The starting design is an antibody Fv directed at a DUF1844 domain-containing protein from Starkeya sp. ORNL1, possibly one domain of the full protein.

Target sequence: MPFSNKGYDPETIAYLVQCLDVAMETACRVTGSPPSDDLRKRLALALMEGADTDLGNQDDLIDFALRSLPELRSRLAN

Starting design: VH: EVQLVESGGVLVKPGGSLKLSCAASGFTFDDYSMSWVRQTPEKRLEWVATISQSGLLIYYTDDVKGRFTVSRDNARNNLFLQMSHLRSEDTGIYYCSRRSKDRGLPFWGRGTTLTVSS VL: DIQMTQSPTSLSVSVGETVTITCRISENVNNRLAWYQQKEGKSPQLLVYAASKLADGVPSRFSGSGSGTQYSLKINSLQSEDFGNYYCQHHKNPPLTFGGGTKVEIK

Folding the sequences together gives this model.
């Protein structure tokens, strides 16, 4: 589990896993690339960053994580 | 074992500059946001700054904005607080702490003492 | 910034007494409320997080309660090692404001 042993409660882990699944699906669709371990790690870190600052709802958190990666930011609508 | 060791606190004249350091060990440093908290001579705790895991998100208490810069070196497991235009009100013990939204500040360093005095 | 009002400022108590410290907050922090203990000459240590969950190694005589804008820390049957300063803090999101502290000292 990418969020295990990071100081999160089980409910937060479940929420972040759900966010990561959506972010991975979107990233792969936008880039046309298959999922990779590197992409998953970078999105997971960005999700933890956004969650720790309480960046609003799930959609806002996922958007923050996607835009945190330069290769995705250039491909996403403003 | 999680360890956080602050250093760099000294006596500085008002208007001076100083850089505090925090060496982290015993955990994956990159996975955590980090905070600086200071304790005044009156024993009040004041949050100073928080920096996110990659350094992308940085927050400061209002009275240090423009004077303090927090940074981190994830390759060397170090957290820094660069301070300038120091005032007597900045006097205190500066702690670094590991942060989590679900657990608050579960680990604190031993602190380093800054005194700003003529 | 979220304002944190902690009371009382100080308590003079004997070993075996029960202590209650309260923290009022200017807005709802969704139970992201922590309590810290600081013994003389030491760094603060986390006692309670998420309003009511005990940190690892904290004795069961400590308990946290409350919701919304008002929270309490209770120390049942205070022991000699419990004297020191206590602080509330919200940990929802930066700024991570602390209460003013409560000094618990021997009577």
């Amino acid at each position: 589990m990418p969020f295990s042993n990071k100081g999160y409660d089980p409910e937060t882990i479940a929420y972040l896993v759900q966010c990561l699944d959506v972010a991975m699906e979107t990233a792969c669709r936008v880039t046309g690339s298959p999922p990779s371990d590197d992409l998953r790690k970078r999105l997971a870190l960005a999700l933890m960053e956004g969650a720790d600052t309480d960046l609003g709802n799930q959609d806002d958190l996922i958007d923050f994580a996607l835009r945190s990666l330069p290769e995705l930011r250039s491909r996403l609508a403003n | 074992e999680v360890q956080l060791v602050e250093s760099g606190g000294v006596l500085v004249k008002p208007g001076g500059s100083l850089k505090l350091s925090c060496a982290a060990s015993g955990f994956t440093f990159d996975d955590y946001s980090m905070s600086w908290v200071r304790q005044t001579p009156e024993k009040r705790l004041e949050w100073v700054a928080t920096i996110s895991q990659s350094g992308l998100l940085i927050y400061y208490t209002d009275d240090v904005k423009g004077r303090f810069t927090v940074s981190r070196d994830n390759a060397r497991n170090n957290l820094f607080l660069q301070m300038s235009h120091l005032r007597s009100e900045d006097t205190g013990i500066y702690y670094c702490s590991r942060r989590s939204k679900d657990r608050g500040l579960p680990f604190w360093g031993r602190g380093t003492t800054l005194t700003v005095s003529s | 910034d979220i304002q944190m009002t902690q009371s009382p400022t100080s308590l003079s108590v004997s070993v075996g007494e029960t202590v209650t410290i309260t923290c009022r907050i200017s807005e709802n922090v969704n139970n992201r409320l922590a309590w810290y203990q600081q013994k003389e000459g030491k760094s603060p240590q986390l006692l309670v997080y998420a309003a009511s969950k005990l940190a690892d190694g904290v004795p069961s005589r400590f308990s946290g309660s409350g919701s919304g804008t008002q929270y309490s820390l209770k120390i049942n049957s205070l022991q000699s090692e419990d004297f020191g300063n206590y602080y509330c803090q919200h940990h929802k999101n930066p700024p991570l404001t602390f209460g003013g502290g409560t000094k618990v000292e021997i009577k």

Numbering is sequential along each chain. All structures and outcomes are computed, with no laboratory measurement behind them.

Heavy-chain CDR-H1 and CDR-H3 lie along the target's N-terminal stretch from Asn5 to Thr12. CDR-H2 meets target Glu49, Thr53 and Phe64, while CDR-H3 also reaches target Ala51 and Asp52. Light-chain Lys53 and Lys92 form salt bridges with target Asp9 and Asp54, respectively.

Each candidate is made from the reference, the best design so far, and compared with it. An edit is carried forward only if its candidate becomes the reference.

## Candidate 1: heavy-chain S54Y

Heavy-chain Ser54, in CDR-H2, hydrogen-bonds to target Glu49 through its backbone and side chain. With tyrosine there, predicted affinity falls sharply. No reliable pose emerges, and the ring is probably too large for this close polar contact.

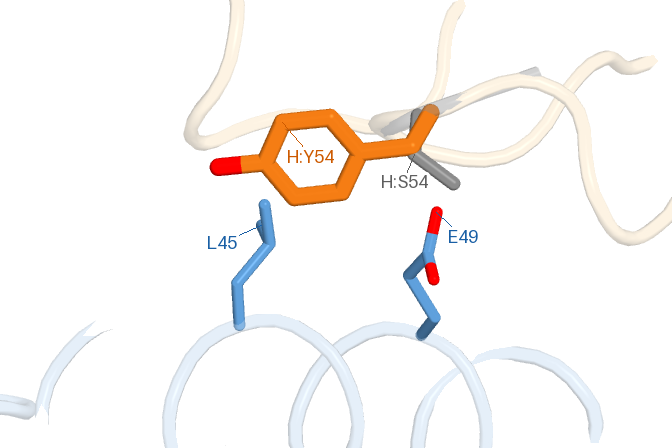
Heavy-chain S54Y on the reference pose near target Leu45 and Glu49, with the old side chain gray, the new one orange and target residues blue. In every panel, a dashed line is a polar contact in that particular model; some don't hold up in repeat predictions, and the text doesn't count them.

## Candidate 2: heavy-chain Y59D

Heavy-chain Tyr59, in CDR-H2, rests against target Thr53. The aspartate variant is predicted to bind worse. It adopts a different pose, in which Asp59 has no lasting target contact. The edit removes a packing surface and adds negative charge near an acidic region, and either could matter.

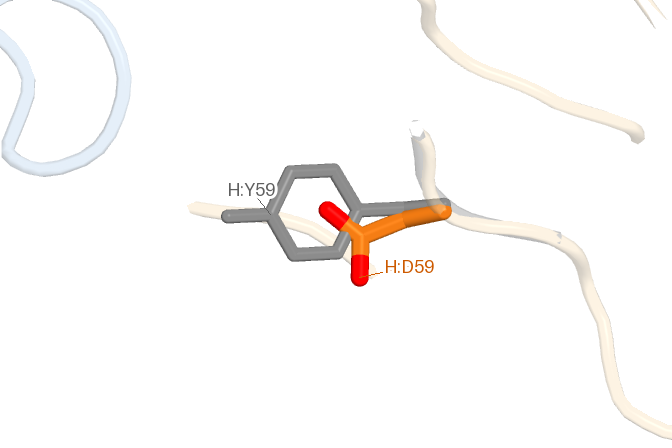
Heavy-chain Y59D, with the old binder overlaid on the new pose and no target residue within drawing range.

## Candidate 3: heavy-chain S54V

Valine replaces heavy-chain Ser54, the hydrogen-bond partner of target Glu49. This candidate is predicted to bind much worse, and its placement is uncertain. Since valine and tyrosine both lose ground, the position appears to need a side chain that is both small and polar.

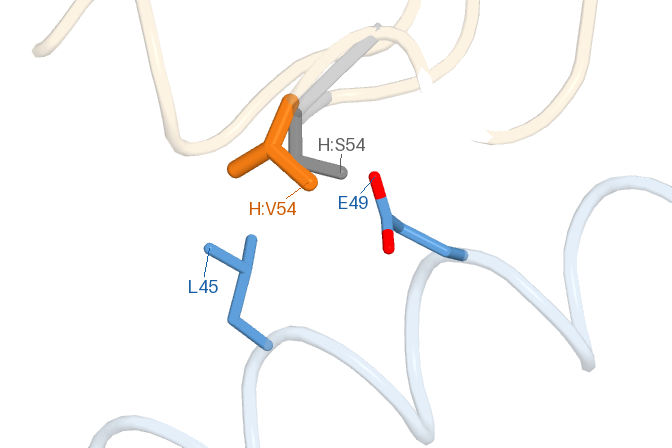
Heavy-chain S54V on the reference pose, beside target Leu45 and Glu49.

## Candidate 4: light-chain P94D

Light-chain Pro94, in CDR-L3, only grazes target Asp52 and Thr53. Aspartate lowers predicted affinity. The pose changes, and the new carboxylate lies near target Asp59, suggesting repulsion from this acidic surface.

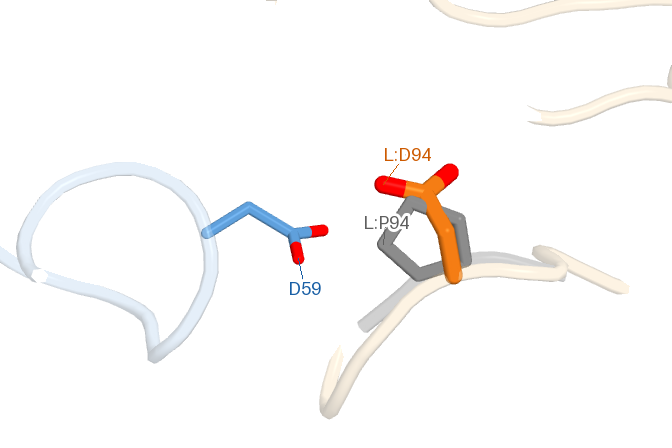
Light-chain P94D near target Asp59, with the old binder overlaid on the new pose.

## Candidate 5: heavy-chain Y32Q

Heavy-chain Tyr32, in CDR-H1, lies against target Lys6 and hydrogen-bonds to the backbone of target Asn5. Changing it to glutamine causes a large fall in predicted affinity, with no dependable pose. Glutamine can form hydrogen bonds, but presumably cannot replace the ring's flat packing face.

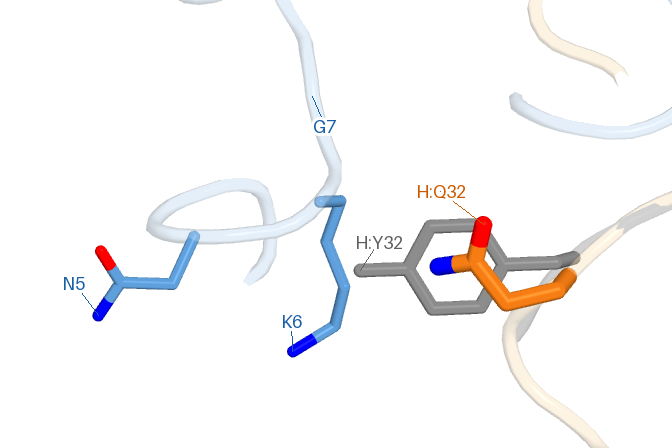
Heavy-chain Y32Q on the reference pose, with target Asn5, Lys6 and Gly7.

## Candidate 6: heavy-chain Y32H

Histidine takes the place of the same tyrosine beside target Asn5 and Lys6. The candidate is predicted to bind worse. His32 still meets Lys6, but the Asn5 bond disappears, as does the packing of heavy-chain Lys101 on target Tyr8. The loss is smaller than with glutamine, suggesting that a ring does part of the job and tyrosine's longer reach adds to it.

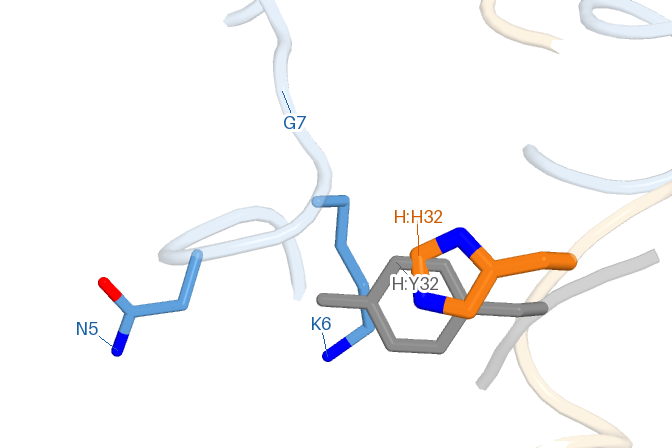
Heavy-chain Y32H beside target Asn5, Lys6 and Gly7.

## Candidate 7: heavy-chain L57S

Heavy-chain Leu57, in CDR-H2, nestles against target Thr53 and Phe64. Predicted affinity drops steeply with serine, and the complex has no well-defined arrangement. A short polar side chain probably leaves this hydrophobic patch uncovered.

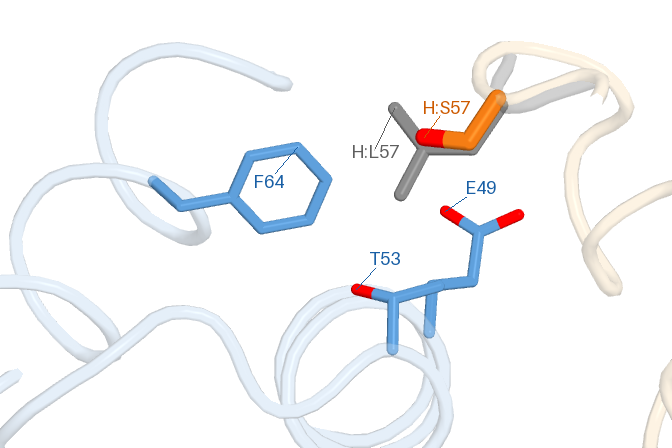
Heavy-chain L57S on the reference pose, with target Glu49, Thr53 and Phe64.

## Candidate 8: light-chain P94K

Light-chain Pro94, in marginal contact with target Asp52 and Thr53, becomes lysine. Predicted affinity rises, and this candidate becomes the reference.

Lys94 itself only brushes target Asp54, but the heavy-chain contacts reorganize. Ser33 gains a hydrogen bond to the target Asp52 backbone, while Gln53 and Arg99 lose theirs to that residue. Heavy-chain Ser52 now packs against target Thr53, and heavy-chain Asp31 trades its salt bridge with target Lys6 for a backbone hydrogen bond. Positive charge plausibly suits the acidic surroundings, consistent with the opposite result for aspartate.

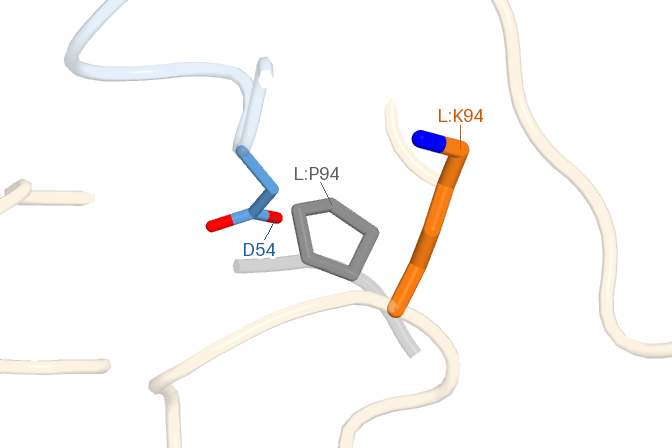
Light-chain P94K near target Asp54, with the old binder overlaid on the new pose.

## Candidate 9: light-chain L96Y

Light-chain Leu96, in CDR-L3, makes slight contact with target Asp54. With tyrosine, the design is predicted to bind worse. The Fv sits differently, and the ring merely skims target Asp59. The added bulk may disturb the fit, though these faint contacts establish no cause.

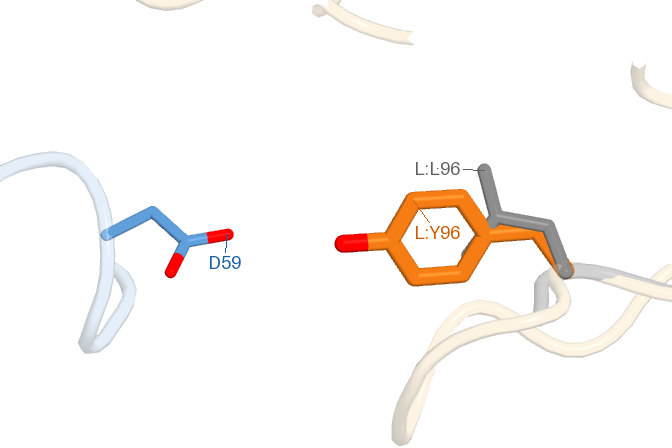
Light-chain L96Y near target Asp59, with the old binder overlaid on the new pose.

## Candidate 10: heavy-chain D102E

Heavy-chain Asp102, in CDR-H3, packs against target Tyr8 and Thr12 and hydrogen-bonds to Thr12 and the Asp9 backbone, despite Asp9's like charge. Glutamate is predicted to bind far worse and yields no trustworthy pose. The charge is unchanged, so the extra methylene probably pushes the carboxylate out of hydrogen-bonding position.

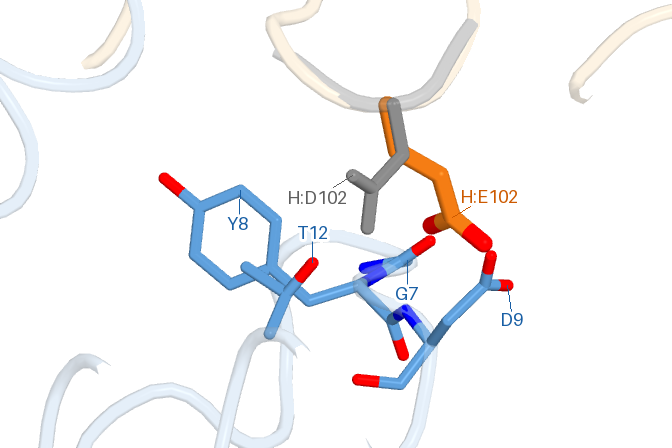
Heavy-chain D102E on the reference pose, with target Gly7, Tyr8, Asp9 and Thr12.

## Candidate 11: light-chain R32V

Light-chain Arg32, in CDR-L1, has no persistent contact with the target. Substituting valine brings a large drop in predicted affinity. The pose changes, and valine likewise makes no stable contact, so direct interactions do not explain the result.

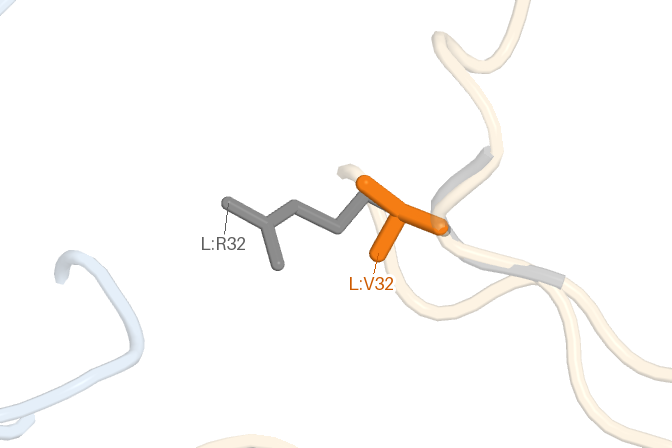
Light-chain R32V, with the old binder overlaid on the new pose and no target residue within drawing range.

## Candidate 12: light-chain K94V

Valine replaces the recently introduced light-chain Lys94, which lightly touches target Asp54. The candidate is predicted to bind much worse. Val94 grazes target Thr53 and Asp54.

In the heavy chain, Gln53 and Arg99 regain their bonds to target Asp52, and Lys101 forms a salt bridge with target Asp54. However, heavy-chain Ser33 and Lys101 lose hydrogen bonds to target Asp52, and Leu57 leaves target Thr53. Lysine's advantage thus seems to involve its charge or reach, beyond simply removing proline.

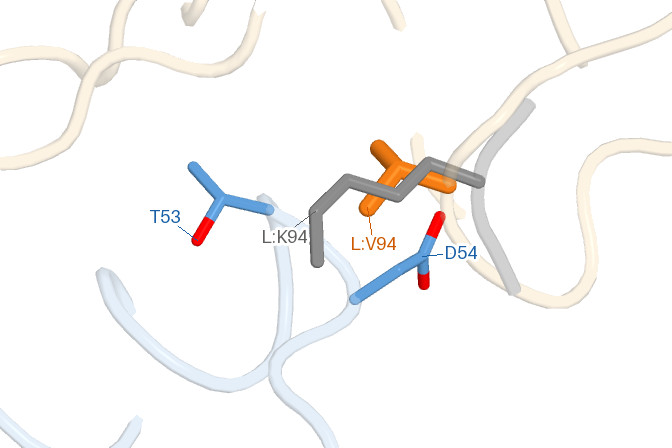
Light-chain K94V beside target Thr53 and Asp54.

## Candidate 13: heavy-chain Q53R

In the reference, heavy-chain Gln53 of CDR-H2 leans on target Glu49. With arginine, predicted affinity falls substantially. Arg53 keeps that contact and adds a salt bridge to target Asp52, but the pose shifts.

Heavy-chain Thr50 picks up target Thr53 and Leu55, and heavy-chain Tyr59 also reaches Leu55. Meanwhile, heavy-chain Ser52 and Leu57 lose target Thr53, and heavy-chain Asp31 loses its bond to target Lys6. The displacement apparently costs more than the salt bridge provides.

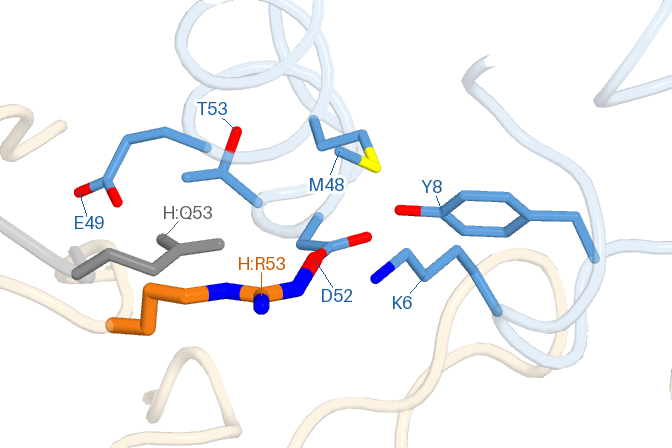
Heavy-chain Q53R among target Lys6, Tyr8, Met48, Glu49, Asp52 and Thr53.

## Candidate 14: heavy-chain S52Y

Heavy-chain Ser52, in CDR-H2, hydrogen-bonds to target Glu49 and fits against it and Thr53. The tyrosine variant is predicted to bind far worse, with no credible pose. As at heavy-chain position 54, there is probably too little room for a ring.

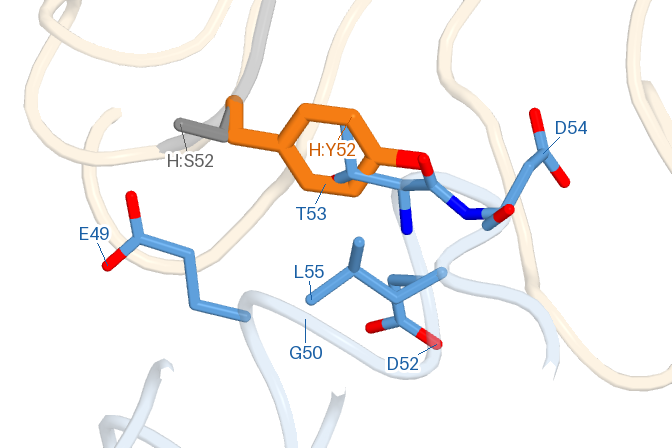
Heavy-chain S52Y on the reference pose, with target Glu49, Gly50 and Asp52 through Leu55.

## Candidate 15: heavy-chain S33Y

Heavy-chain Ser33, in CDR-H1, sits against target Asp52 and hydrogen-bonds to its backbone. Tyrosine sharply reduces predicted affinity and leaves the pose unresolved. Such a close approach to the target backbone likely requires a small side chain.

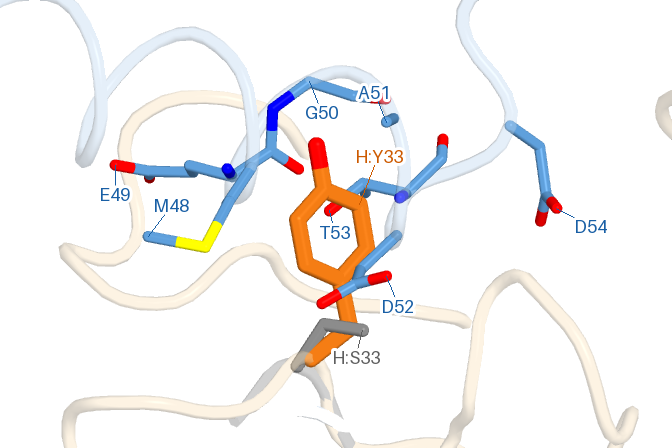
Heavy-chain S33Y on the reference pose, with target Met48 through Asp54.

## Candidate 16: light-chain R32S

Serine replaces light-chain Arg32, which lacks a regular target partner. This candidate is predicted to bind worse, though the loss is milder than with valine. The pose again changes, and serine finds no partner either. Arginine may offer long-range attraction to the acidic target or support neighboring loops, but the contacts show neither.

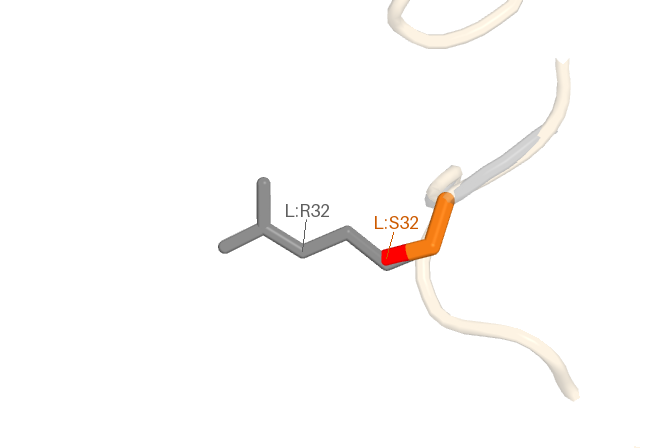
Light-chain R32S, with the old binder overlaid on the new pose and no target residue within drawing range.

## Candidate 17: heavy-chain R103H

Heavy-chain Arg103, in CDR-H3, hydrogen-bonds to the backbone of target Gly7. Predicted affinity is much lower with histidine. The Fv takes another pose, in which His103 holds no consistent contact. Shorter and mostly neutral, histidine probably cannot match arginine's grip on this loop.

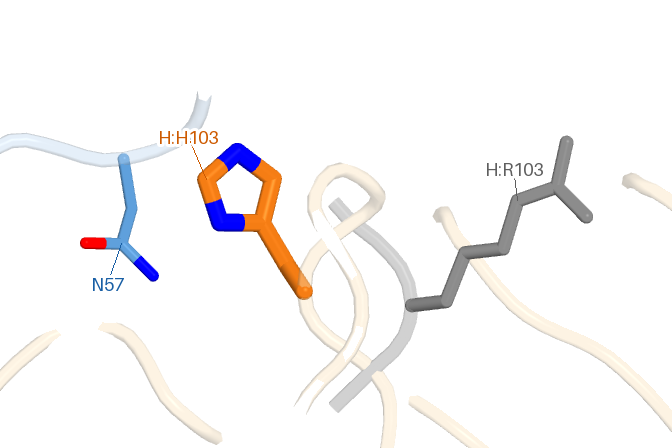
Heavy-chain R103H near target Asn57, with the old binder overlaid on the new pose.

## Candidate 18: heavy-chain K101Y

Heavy-chain Lys101, in CDR-H3, packs against target Thr12, Ala51 and Asp52, and its backbone hydrogen-bonds to Asp52. With tyrosine, the design is predicted to bind better and becomes the reference.

Tyr101 keeps all these contacts. Target Asp9 gains a salt bridge from heavy-chain Arg103 and a hydrogen bond from light-chain Tyr49, while heavy-chain Ser33 moves its hydrogen bond from the target Asp52 backbone to Thr53. Lysine made no salt bridge in the previous reference, so a rigid ring may fill the space better at little electrostatic cost.

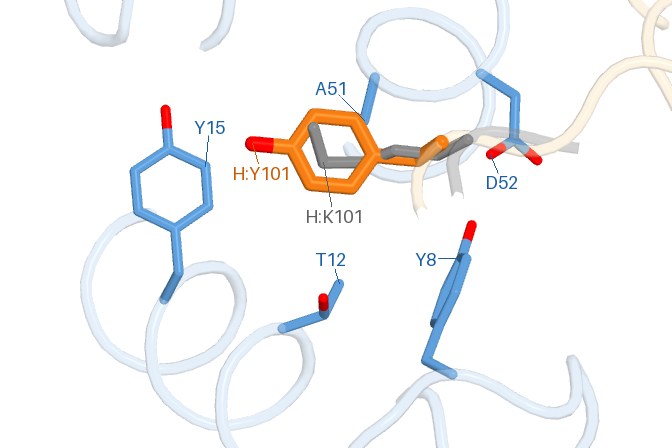
Heavy-chain K101Y with target Tyr8, Thr12, Tyr15, Ala51 and Asp52.

## Final design and target preferences

The best design overall carries light-chain P94K and heavy-chain K101Y. It is predicted to bind far better than the starting design, and its interface is modelled with confidence.

Final design: VH: EVQLVESGGVLVKPGGSLKLSCAASGFTFDDYSMSWVRQTPEKRLEWVATISQSGLLIYYTDDVKGRFTVSRDNARNNLFLQMSHLRSEDTGIYYCSRRSYDRGLPFWGRGTTLTVSS VL: DIQMTQSPTSLSVSVGETVTITCRISENVNNRLAWYQQKEGKSPQLLVYAASKLADGVPSRFSGSGSGTQYSLKINSLQSEDFGNYYCQHHKNKPLTFGGGTKVEIK

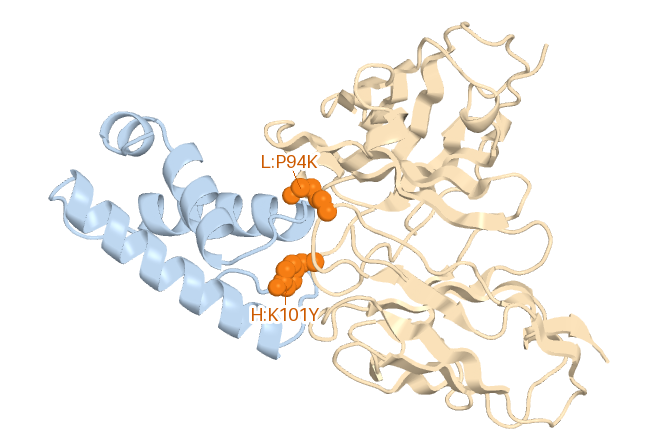
The final complex, with the target pale blue, the binder pale orange and side chains that differ from the start as orange spheres.

Around target Glu49, Asp52 and Thr53, the predictions favor small polar residues, with serine at heavy-chain positions 33, 52 and 54. They favor leucine at heavy-chain 57, covering target Thr53, Leu55 and Phe64, and tyrosine at heavy-chain 59 against Thr53.

Along the target's N-terminal stretch, the preferred heavy-chain residues are tyrosine at 32 against Lys6, a short carboxylate at 102 for Thr12 and the Asp9 backbone, and arginine at 103 for Gly7 and Asp9. An aromatic ring suits heavy-chain 101, between target Thr12 and Ala51.

Positive charge is favored at light-chain 94, where lysine ends up hydrogen-bonded to the target Asp54 backbone, and arginine is preferred at light-chain 32 for reasons that remain unclear. Heavy-chain Arg99 and light-chain Lys53 also pair with target acids, though neither is varied here.

The predictions argue against enlarging the contact serines or light-chain Leu96, lengthening heavy-chain Asp102, shrinking the packing residues, or placing aspartate at heavy-chain 59 or light-chain 94. Even on this acidic surface, added positive charge is disfavored where it displaces the existing fit, as at heavy-chain 53.